# Interface mutations in an antibody Fv against a streptococcal D-alanyl-D-alanine carboxypeptidase

The target is a Streptococcus D-alanyl-D-alanine carboxypeptidase, possibly a single domain of the enzyme. The site comprises a helix and neighbouring strands and loops.

Target sequence: MAGAAFVAHSNESGMSIITVIINAEHTDTDDYARFTATNDLLNYVVYHWESKTVAKKGQDIDKSQANVLDGKSKQVSAVAKSDFNIIQKIDDDNTKHIKVSTNQIQAPVKSGDKVGTATFEDNTLVGEGYLPDQGMPSMELVAGKEVKKSFFLKVWWNHFVTFVNEKL

Starting Fv: VH: QVQLVQSGAEVKKPGASVKVSCKASGYTFTSDAMHWVRQAPGQGLEWMGRINPKAGIAKYAPRLQDRVTMTRDTSTSTVYMELSSLRSEDTAVYYCARFNLDKGPLDYWGQGTTVTVSS VL: DVVMTQSPLSLPVTLGQPASISCKSSQSSPIIQDNTILNWFQQRPGQSPRRLIYEVSKRDSGVPDRFSGSGSGTDFTLKISRVEAEDVGVYYCMQMENARLTFGQGTRLEIK

Predicted structure:
């Protein structure tokens, strides 16, 4: 006597869902238990969970900026490289769980240059959480626009000040 | 048993606002989202949006997002829908309806609130 | 945007005869298995809508056995095996996707 095992992949409501049924009841007269169980799990997911867009491609997250050294501007907006979606319970507010980390970037900066990362620090983990080699959901942040080098005297002065601050 | 009781009919002039209430009873108010659906005379059903009463977070249909606000009062188990900058095409019956987490959307409906916008 | 298309829009039926209403979702991929959450509602004259069918084919409590739902993919059907006078009204299908709801335009059932 052996239980049935069943693995299925479904796309529902913008979510990619994998279901695994282990030791499903299997009898000579009931050959559909694994499909019924799969549908029940999918309905549970669709009723409770959603895919939420944190930022569309080209949008900033929480007005994030990256510092620019020797640029005409001291900062540039840090925007999503592509659509950043997270999976959350329907209508949860996870804005405070999106953590942005940006780097200091040397001018000139081109639109699209990498400037940082946004990560979803999910506090609602169930079971074992995220797979060990996947980590928490994240999105590369890029410069929203070009930042040209500043005038020569200003660039020299900025390097001098930076050097002095690092030696003190 | 589950009941959704809405506020009474309203007559408004163009440019005004209307606020419709929906009082819930017979279930745990904070466990299930509340949706709003409207129906213009002789027309079909139009989804307006939803509110999650636990957190107070609302999501709106894009066509109405600039004019609709949904709120709730957990102490009275009541949700509210406010529609501003009223136009004649906003004349409709407005319904609240519950999303049940076990059996899906709109299993119970309010009695409806007629809003008439006349010039 | 998802569009739900019902046919027919008007359905005159003789008492005791069967009725069938079609609901079609806008095109989706035919290769990927979908679990569509499709619902059917009845609105009798002067009343609020009432859910009849949820999850394609499940009847709500108190809904007569003569109502049945079926379908998969993008094509769904509501059937009434034997129309009764109390069945007069407008029938709506509705799809849920990512917690957003989209109604069909409705089918008016009338007794001929």
């Amino acid at each position: 006597m052996a239980g049935a095992a069943f693995v299925a992949h479904s796309n529902e409501s913008g979510m990619s869902i994998i279901t695994v049924i282990i030791n499903a009841e299997h009898t000579d007269t009931d050959d559909y238990a694994r499909f019924t169980a799969t549908n029940d799990l999918l309905n549970y997911v669709v009723y409770h969970w959603e895919s939420k867009t944190v930022a569309k491609k080209g949008q900033d997250i929480d007005k994030s900026q990256a510092n620019v050294l020797d640029g005409k501007s001291k900062q540039v907006s840090a925007v999503a490289k592509s659509d950043f979606n997270i999976i959350q319970k329907i209508d949860d507010d996870n804005t405070k769980h999106i953590k942005v980390s940006t780097n200091q970037i040397q001018a000139p900066v081109k639109s699209g240059d990498k400037v940082g990362t946004a990560t979803f620090e999910d506090n609602t983990l169930v079971g074992e959480g995220y797979l060990p080699d996947q980590g928490m959901p994240s999105m590369e942040l890029v410069a929203g626009k070009e930042v040209k080098k500043s005038f020569f005297l200003k660039v020299w002065w900025n390097h001098f000040v930076t050097f002095v601050n690092e030696k003190l | 048993q589950v009941q959704l009781v809405q506020s009474g009919a309203e007559v408004k002039k163009p440019g005004a606002s209307v606020k419709v209430s929906c009082k819930a009873s017979g279930y745990t108010f904070t466990s299930d989202a509340m949706h709003w659906v409207r129906q213009a005379p002789g027309q079909g059903l139009e989804w307006m949006g939803r509110i999650n009463p636990k957190a107070g977070i609302a999501k709106y249909a894009p066509r109405l997002q600039d004019r609709v606000t949904m709120t709730r009062d957990t102490s009275t188990s009541t949700v509210y829908m406010e529609l501003s900058s009223l136009r004649s095409e906003d004349t409709a019956v407005y319904y609240c309806a519950r999303f049940n987490l076990d059996k899906g959307p709109l299993d119970y409906w309010g009695q409806g609130t007629t809003v008439t916008v006349s010039s | 945007d998802v569009v739900m298309t019902q046919s027919p829009l008007s359905l005159p039926v003789t008492l005791g005869q069967p009725a069938s209403i079609s609901c079609k979702s806008s095109q989706s991929s035919p290769i990927i298995q979908d679990n569509t959450i499709l619902n059917w509602f009845q609105q009798r004259p002067g009343q609020s809508p009432r859910r009849l069918i949820y999850e394609v084919s499940k009847r709500d409590s108190g809904v007569p056995d003569r109502f049945s739902g079926s379908g998969s993919g993008t094509d769904f059907t509501l059937k009434i095996s034997r129309v009764e006078a109390e069945d007069v009204g407008v029938y709506y299908c509705m799809q849920m996707e990512n917690a957003r709801l989209t109604f069909g335009q409705g089918t008016r059932l009338e007794i001929k």

Numbering is sequential along each chain. Binder residues are labelled VH or VL, and unlabelled residues are the target's. The helical part of the site runs from Asn39 to His48, flanked by Ser10–Ser13, Trp49–Ser51, Ile90 and Asp91. All structures and changes in binding are computed, not measured.

## Step 1: VL N35Y/E97L

VL Asn35 hydrogen-bonds through its backbone to Glu12 and rests against Leu42, while VL Glu97 touches Ser13. Per the model, binding moves sharply downward from the start, which remains the current lead. No reliable complex emerges, leaving the cause unresolved.

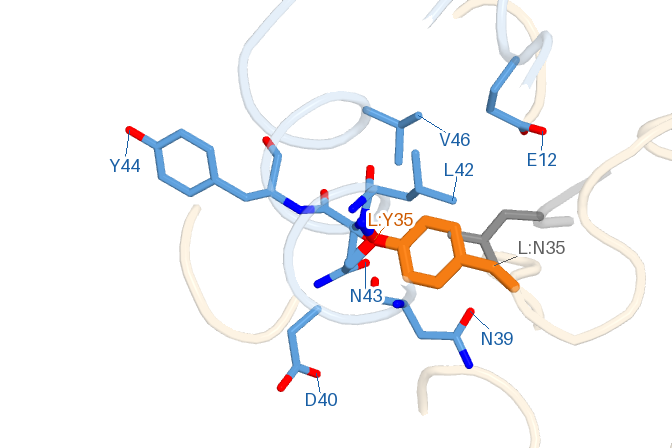
VL N35Y is shown near Glu12, Leu42 and Asn43, with the old side chain gray, the new one orange and target residues blue. The close-ups each come from a single predicted structure, whose polar contacts are dashed; the discussion ignores those that don't recur across predictions.

## Step 2: VL E97V/A99T

VL Glu97 lies against Ser13, and VL Ala99 against Ile90. The predicted binding outlook is positive, and both mutations are carried forward. VL Val97 makes no lasting contact, VL Thr99 stays on Ile90, and the VH Leu101 backbone gains a hydrogen bond to His48. Fuller packing or removal of negative charge near an acidic site may help.

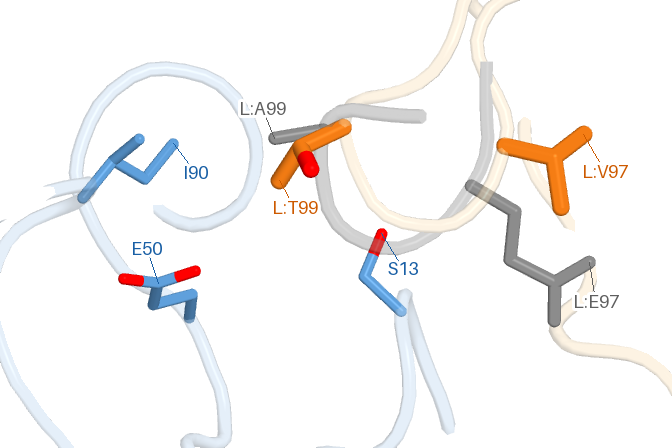
VL E97V/A99T is shown with Ser13, Glu50 and Ile90.

## Step 3: VL N35K/T99H

In the current lead, VL Asn35 only grazes Glu12, and VL Thr99 contacts Ile90. With these mutations, predicted binding goes up, and both are kept. In a shifted pose, VL Lys35 hydrogen-bonds to Asn39 and Asn43. VL His99 bonds to the Val46 and Trp49 backbone and contacts Tyr47, Glu50 and Ile90, while VH Lys59 gains a salt bridge to Glu50. The longer polar side chains probably reach partners their predecessors cannot, although their contributions are not separable.

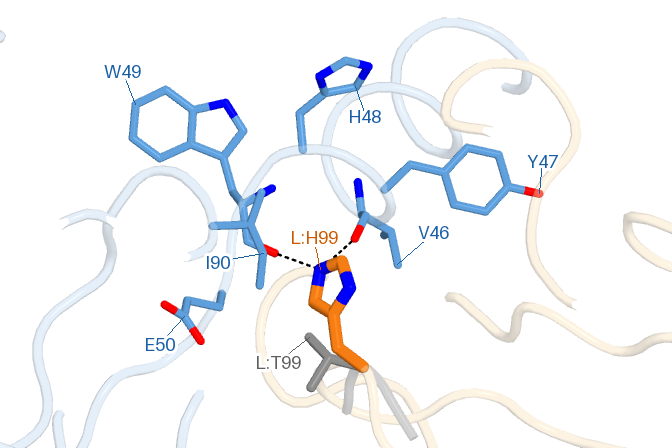
VL T99H is shown with Val46, Tyr47, Trp49, Glu50 and Ile90.

## Step 4: VL I32S/H99V

VL Ile32 covers Leu42, Val45 and Val46, and VL His99 bonds to the target backbone at the helix end. Modelled binding moves steeply downward, and the current lead stands. No dependable pose results, but serine offers little hydrophobic surface and valine has no side-chain hydrogen bonding, so either could contribute.

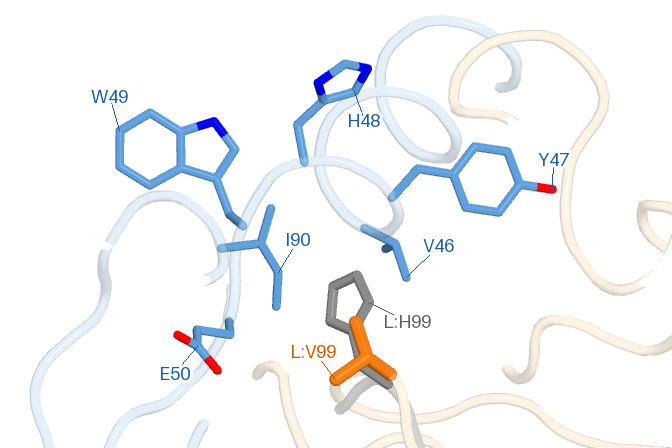
VL H99V is overlaid on the earlier pose beside Val46, Trp49 and Ile90.

## Step 5: VH I57R/D102R

VH Ile57 rests on Asp91, and VH Asp102 brushes Tyr47. The computed outlook is strongly negative, and neither mutation is kept. The arginines retain those contacts without adding a salt bridge, while VL Lys35 loses its Asn39 bond and VL Met96 leaves Val46. These modest changes do not readily explain so large a decline.

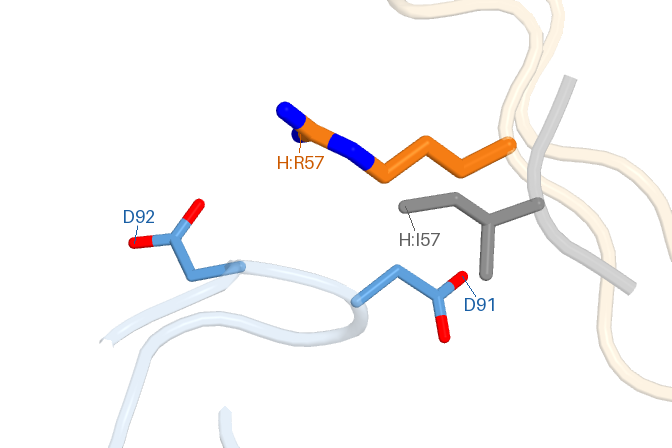
VH I57R is shown with Asp91 and Asp92.

## Step 6: VH D102L/G104W

VH Asp102 and VH Gly104 both make only glancing contact with Tyr47. If both are replaced, predicted binding goes far down, so the current lead is retained. The model cannot place this variant reliably; tryptophan may crowd the loop or restrict a backbone that needs glycine's flexibility.

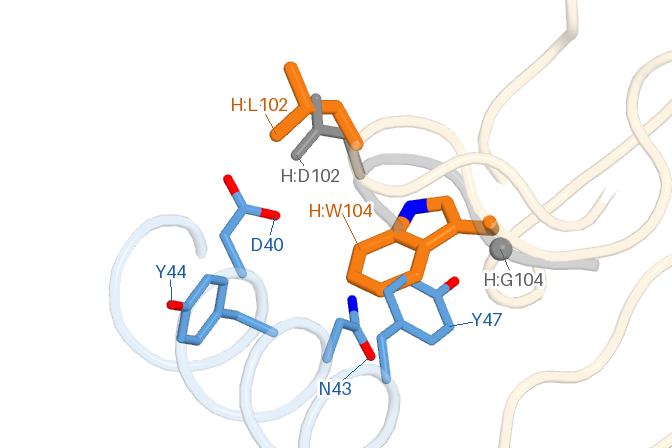
VH D102L/G104W is overlaid on the earlier pose near Asp40, Asn43, Tyr44 and Tyr47.

## Step 7: VL M96L/H99T

VL Met96 lies across Val46 and Tyr47, near the backbone bonds of VL His99. Per the model, binding falls sharply, and the pair is dropped. The pose is uncertain. Threonine was tolerated in step 2, so branched leucine may fit less well than flexible methionine, compounding the loss of histidine.

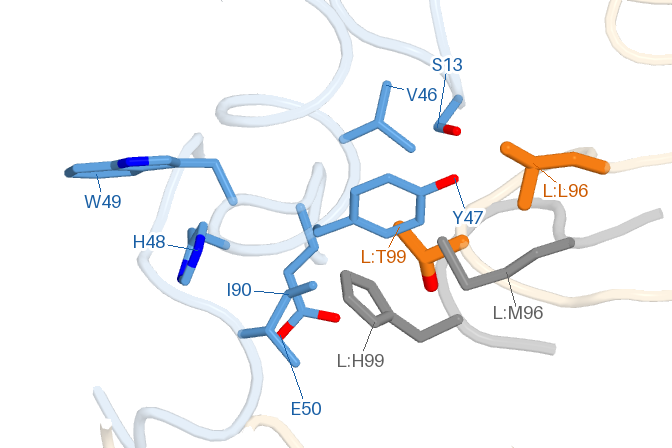
VL M96L/H99T is shown with Val46, Tyr47, Trp49 and Ile90.

## Step 8: VH K59Y/VL H99V

VH Lys59 forms salt bridges with Glu50 and Asp91, and VL His99 engages the helix end. The predicted outlook is strongly negative, leaving the current lead unchanged. No trustworthy pose is obtained. Losing both charge pairing and hydrogen bonding is a plausible cause.

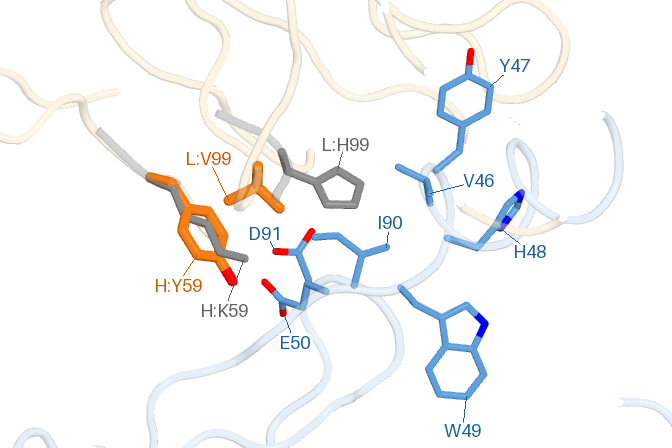
VH K59Y/VL H99V is overlaid on the earlier pose with Val46, Trp49, Glu50 and Asp91.

## Step 9: VL P30E/I31P

VL Pro30 has no persistent partner, whereas VL Ile31 touches Trp49 and Glu50. With these mutations, predicted binding stays about level, and they are not adopted. Neither new residue holds a contact. As the pose shifts, VH Leu101 gains a backbone bond to His48 and VH Lys59 loses its Glu50 bridge, among other exchanges that may roughly cancel.

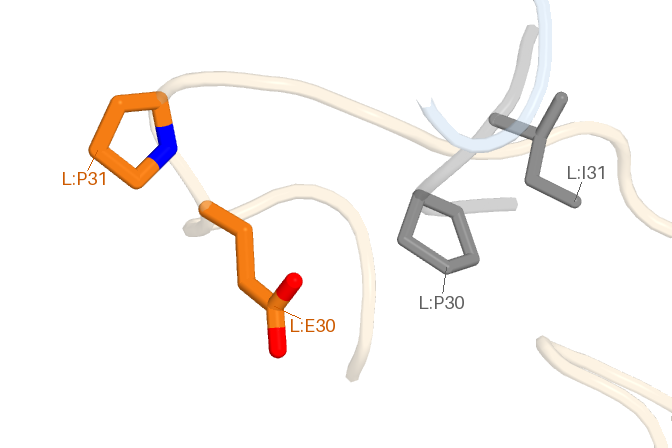
VL P30E/I31P is shown with the old binder overlaid on the new pose and no target residue close enough to draw.

## Step 10: VH F99Y/VL N98T

VH Phe99 sits against Tyr47, and VL Asn98 hydrogen-bonds to the Ser51 backbone. Modelled binding moves far below that of the current lead, which is retained. Without a reliable complex, explanations are tentative: the tyrosine hydroxyl may lack room, or threonine may not reach Ser51.

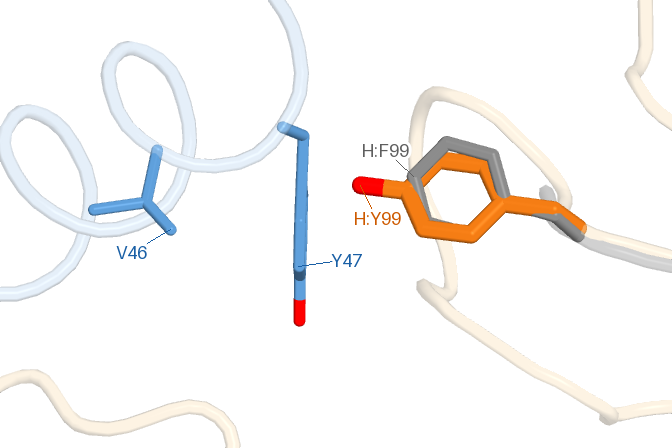
VH F99Y is overlaid on the earlier pose beside Val46 and Tyr47.

## Step 11: VH G104A/VL P30H

VH Gly104 skims Tyr47, and VL Pro30 makes no stable contact. The computed outlook is negative, and the pair is set aside. VH Ala104 now presses on Tyr47, while VL His30 remains unengaged. The shifted pose adds hydrogen bonds to His48 and Ser13 but loses the VL Lys35 bond to Asn39. The contacts alone do not explain the decline.

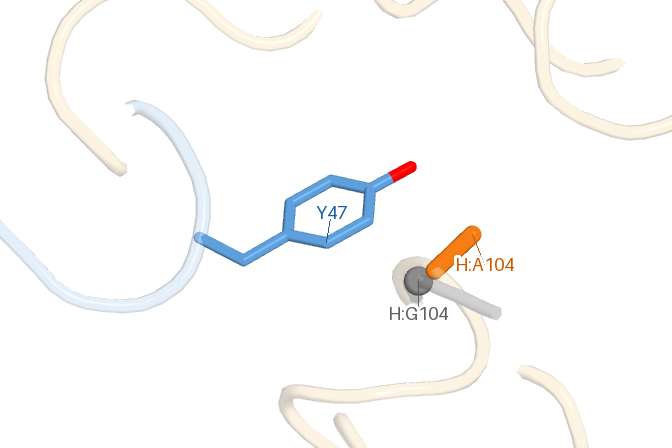
VH G104A is shown with Tyr47.

## Step 12: VH A33L/VL K35R

VH Ala33 has no steady partner, and VL Lys35 bonds to Asn39 and Asn43. With both mutations, predicted binding goes up, and this variant becomes the current lead. VH Leu33 reaches Ile90. VL Arg35 forms a salt bridge with Glu12 and hydrogen-bonds to Asn43 and the Leu42 backbone. The pose shifts, and VL Gln33 engages Glu12 and Ser13. Added hydrophobic packing and a guanidinium group spanning strand and helix may both contribute.

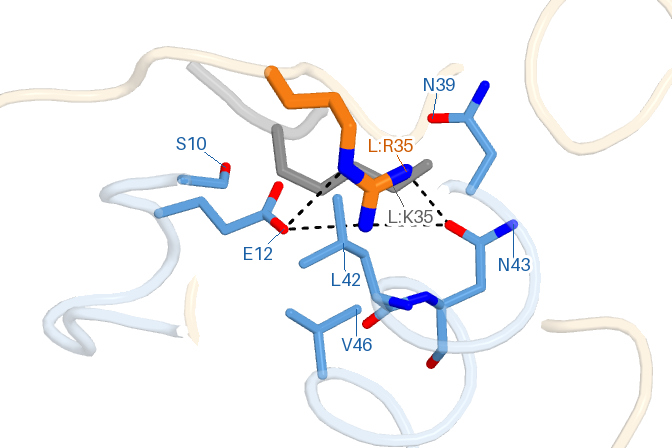
VL K35R is shown with Glu12, Asn39, Leu42 and Asn43.

## Step 13: VL I32Y/R35Y

VL Ile32 now touches Asn11, and VL Arg35 links Glu12 to the helix. Per the model, binding moves downward, and the current lead stands. VL Tyr32 contacts Phe6 and Thr38 and bonds to Asn39 and the Phe35 backbone. VL Tyr35 lies along the helix without arginine's polar bonds, and VL Gln33 leaves Glu12 and Ser13. The new contacts apparently fail to compensate.

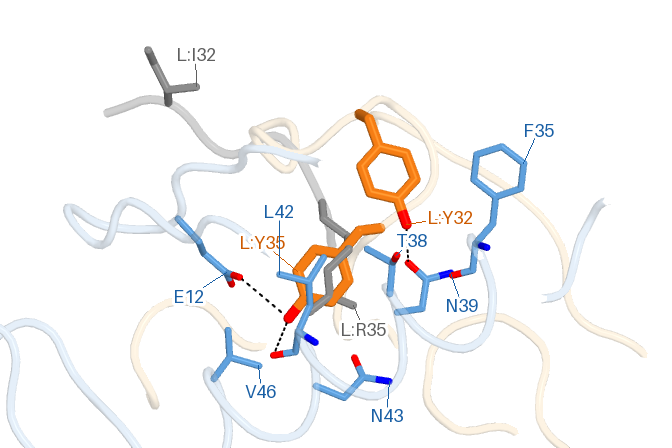
VL I32Y/R35Y is shown near Glu12, Phe35, Asn39 and Leu42, with the old binder overlaid on the new pose.

## Step 14: VH R50H/K59A

VH Arg50 forms a salt bridge with Asp91, as VH Lys59 does with Glu50. The predicted outlook is strongly negative, and neither mutation is kept. No credible pose emerges, plausibly because alanine and a mostly neutral histidine leave this acidic patch unpaired.

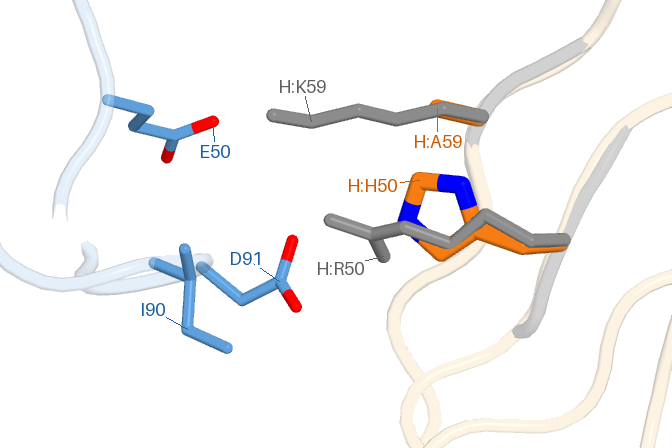
VH R50H/K59A is overlaid on the earlier pose with Glu50, Ile90 and Asp91.

## Step 15: VL Q33F/H99G

VL Gln33 touches Glu12 and bonds to the Ser13 backbone, while VL His99 bonds to the backbone of Val46, Tyr47 and Trp49. If both are replaced, predicted binding goes down, and the current lead remains. In a shifted pose, VL Phe33 contacts Phe6, Phe35, Thr38 and Asn39, VL Gly99 disengages, and VL Asp34 loses its bonds to Asn11. The lost hydrogen bonds probably outweigh the aromatic packing.

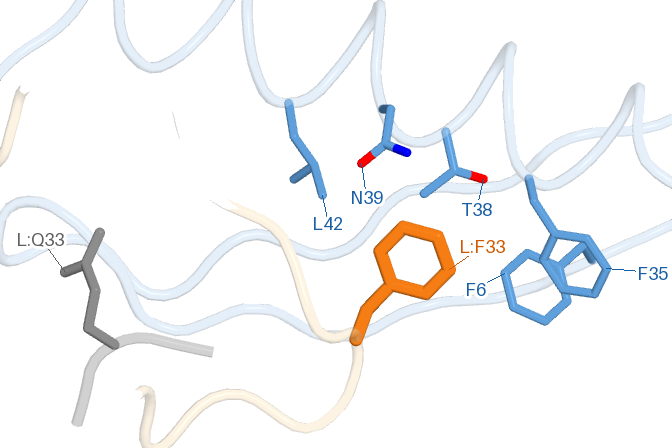
VL Q33F is shown near Phe6, Phe35, Thr38 and Asn39, with the old binder overlaid on the new pose.

## What the target wants from a binder

The best design is that of step 12, predicted to bind far better than the start. It carries VH A33L and VL N35R/E97V/A99H.

Final Fv: VH: QVQLVQSGAEVKKPGASVKVSCKASGYTFTSDLMHWVRQAPGQGLEWMGRINPKAGIAKYAPRLQDRVTMTRDTSTSTVYMELSSLRSEDTAVYYCARFNLDKGPLDYWGQGTTVTVSS VL: DVVMTQSPLSLPVTLGQPASISCKSSQSSPIIQDRTILNWFQQRPGQSPRRLIYEVSKRDSGVPDRFSGSGSGTDFTLKISRVEAEDVGVYYCMQMVNHRLTFGQGTRLEIK

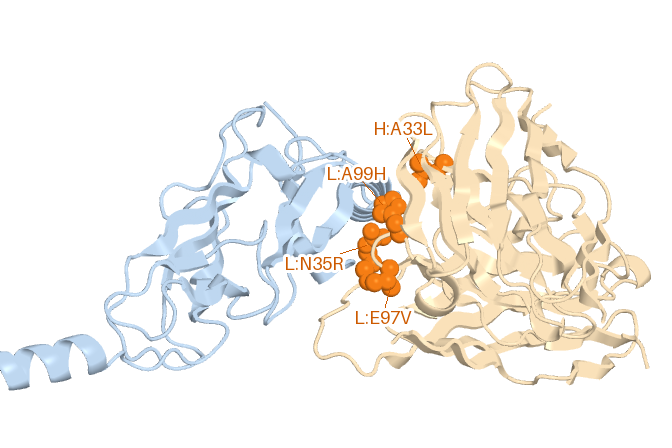
The final complex is shown with the target pale blue, the binder pale orange and side chains differing from the start as orange spheres.

Because every step pairs mutations, preferences at single positions are inferences. The predictions favor hydrophobic cover for Val46 and Tyr47, supplied collectively by VL Ile37, VL Met96, VH Phe99 and VH Leu101, with VH Leu33 against Ile90. Around this core, they favor histidine at VL 99 to bond with the backbone at the helix end, and a long cationic side chain at VL 35, where arginine reaches both Glu12 and Asn43. VH Arg50 and VH Lys59 complement Asp91 and Glu50, while polar VL Gln33, VL Asp34 and VL Asn98 hold Asn11–Ser13 and Ser51.

The predictions disfavor variants that replace VL His99, put aromatic residues at VL 32, 33 or 35, enlarge VH Gly104, or remove the VH salt bridges. Extra positive charge, as in VH I57R/D102R, does not suffice, and even conservative changes beside Tyr47 warrant caution.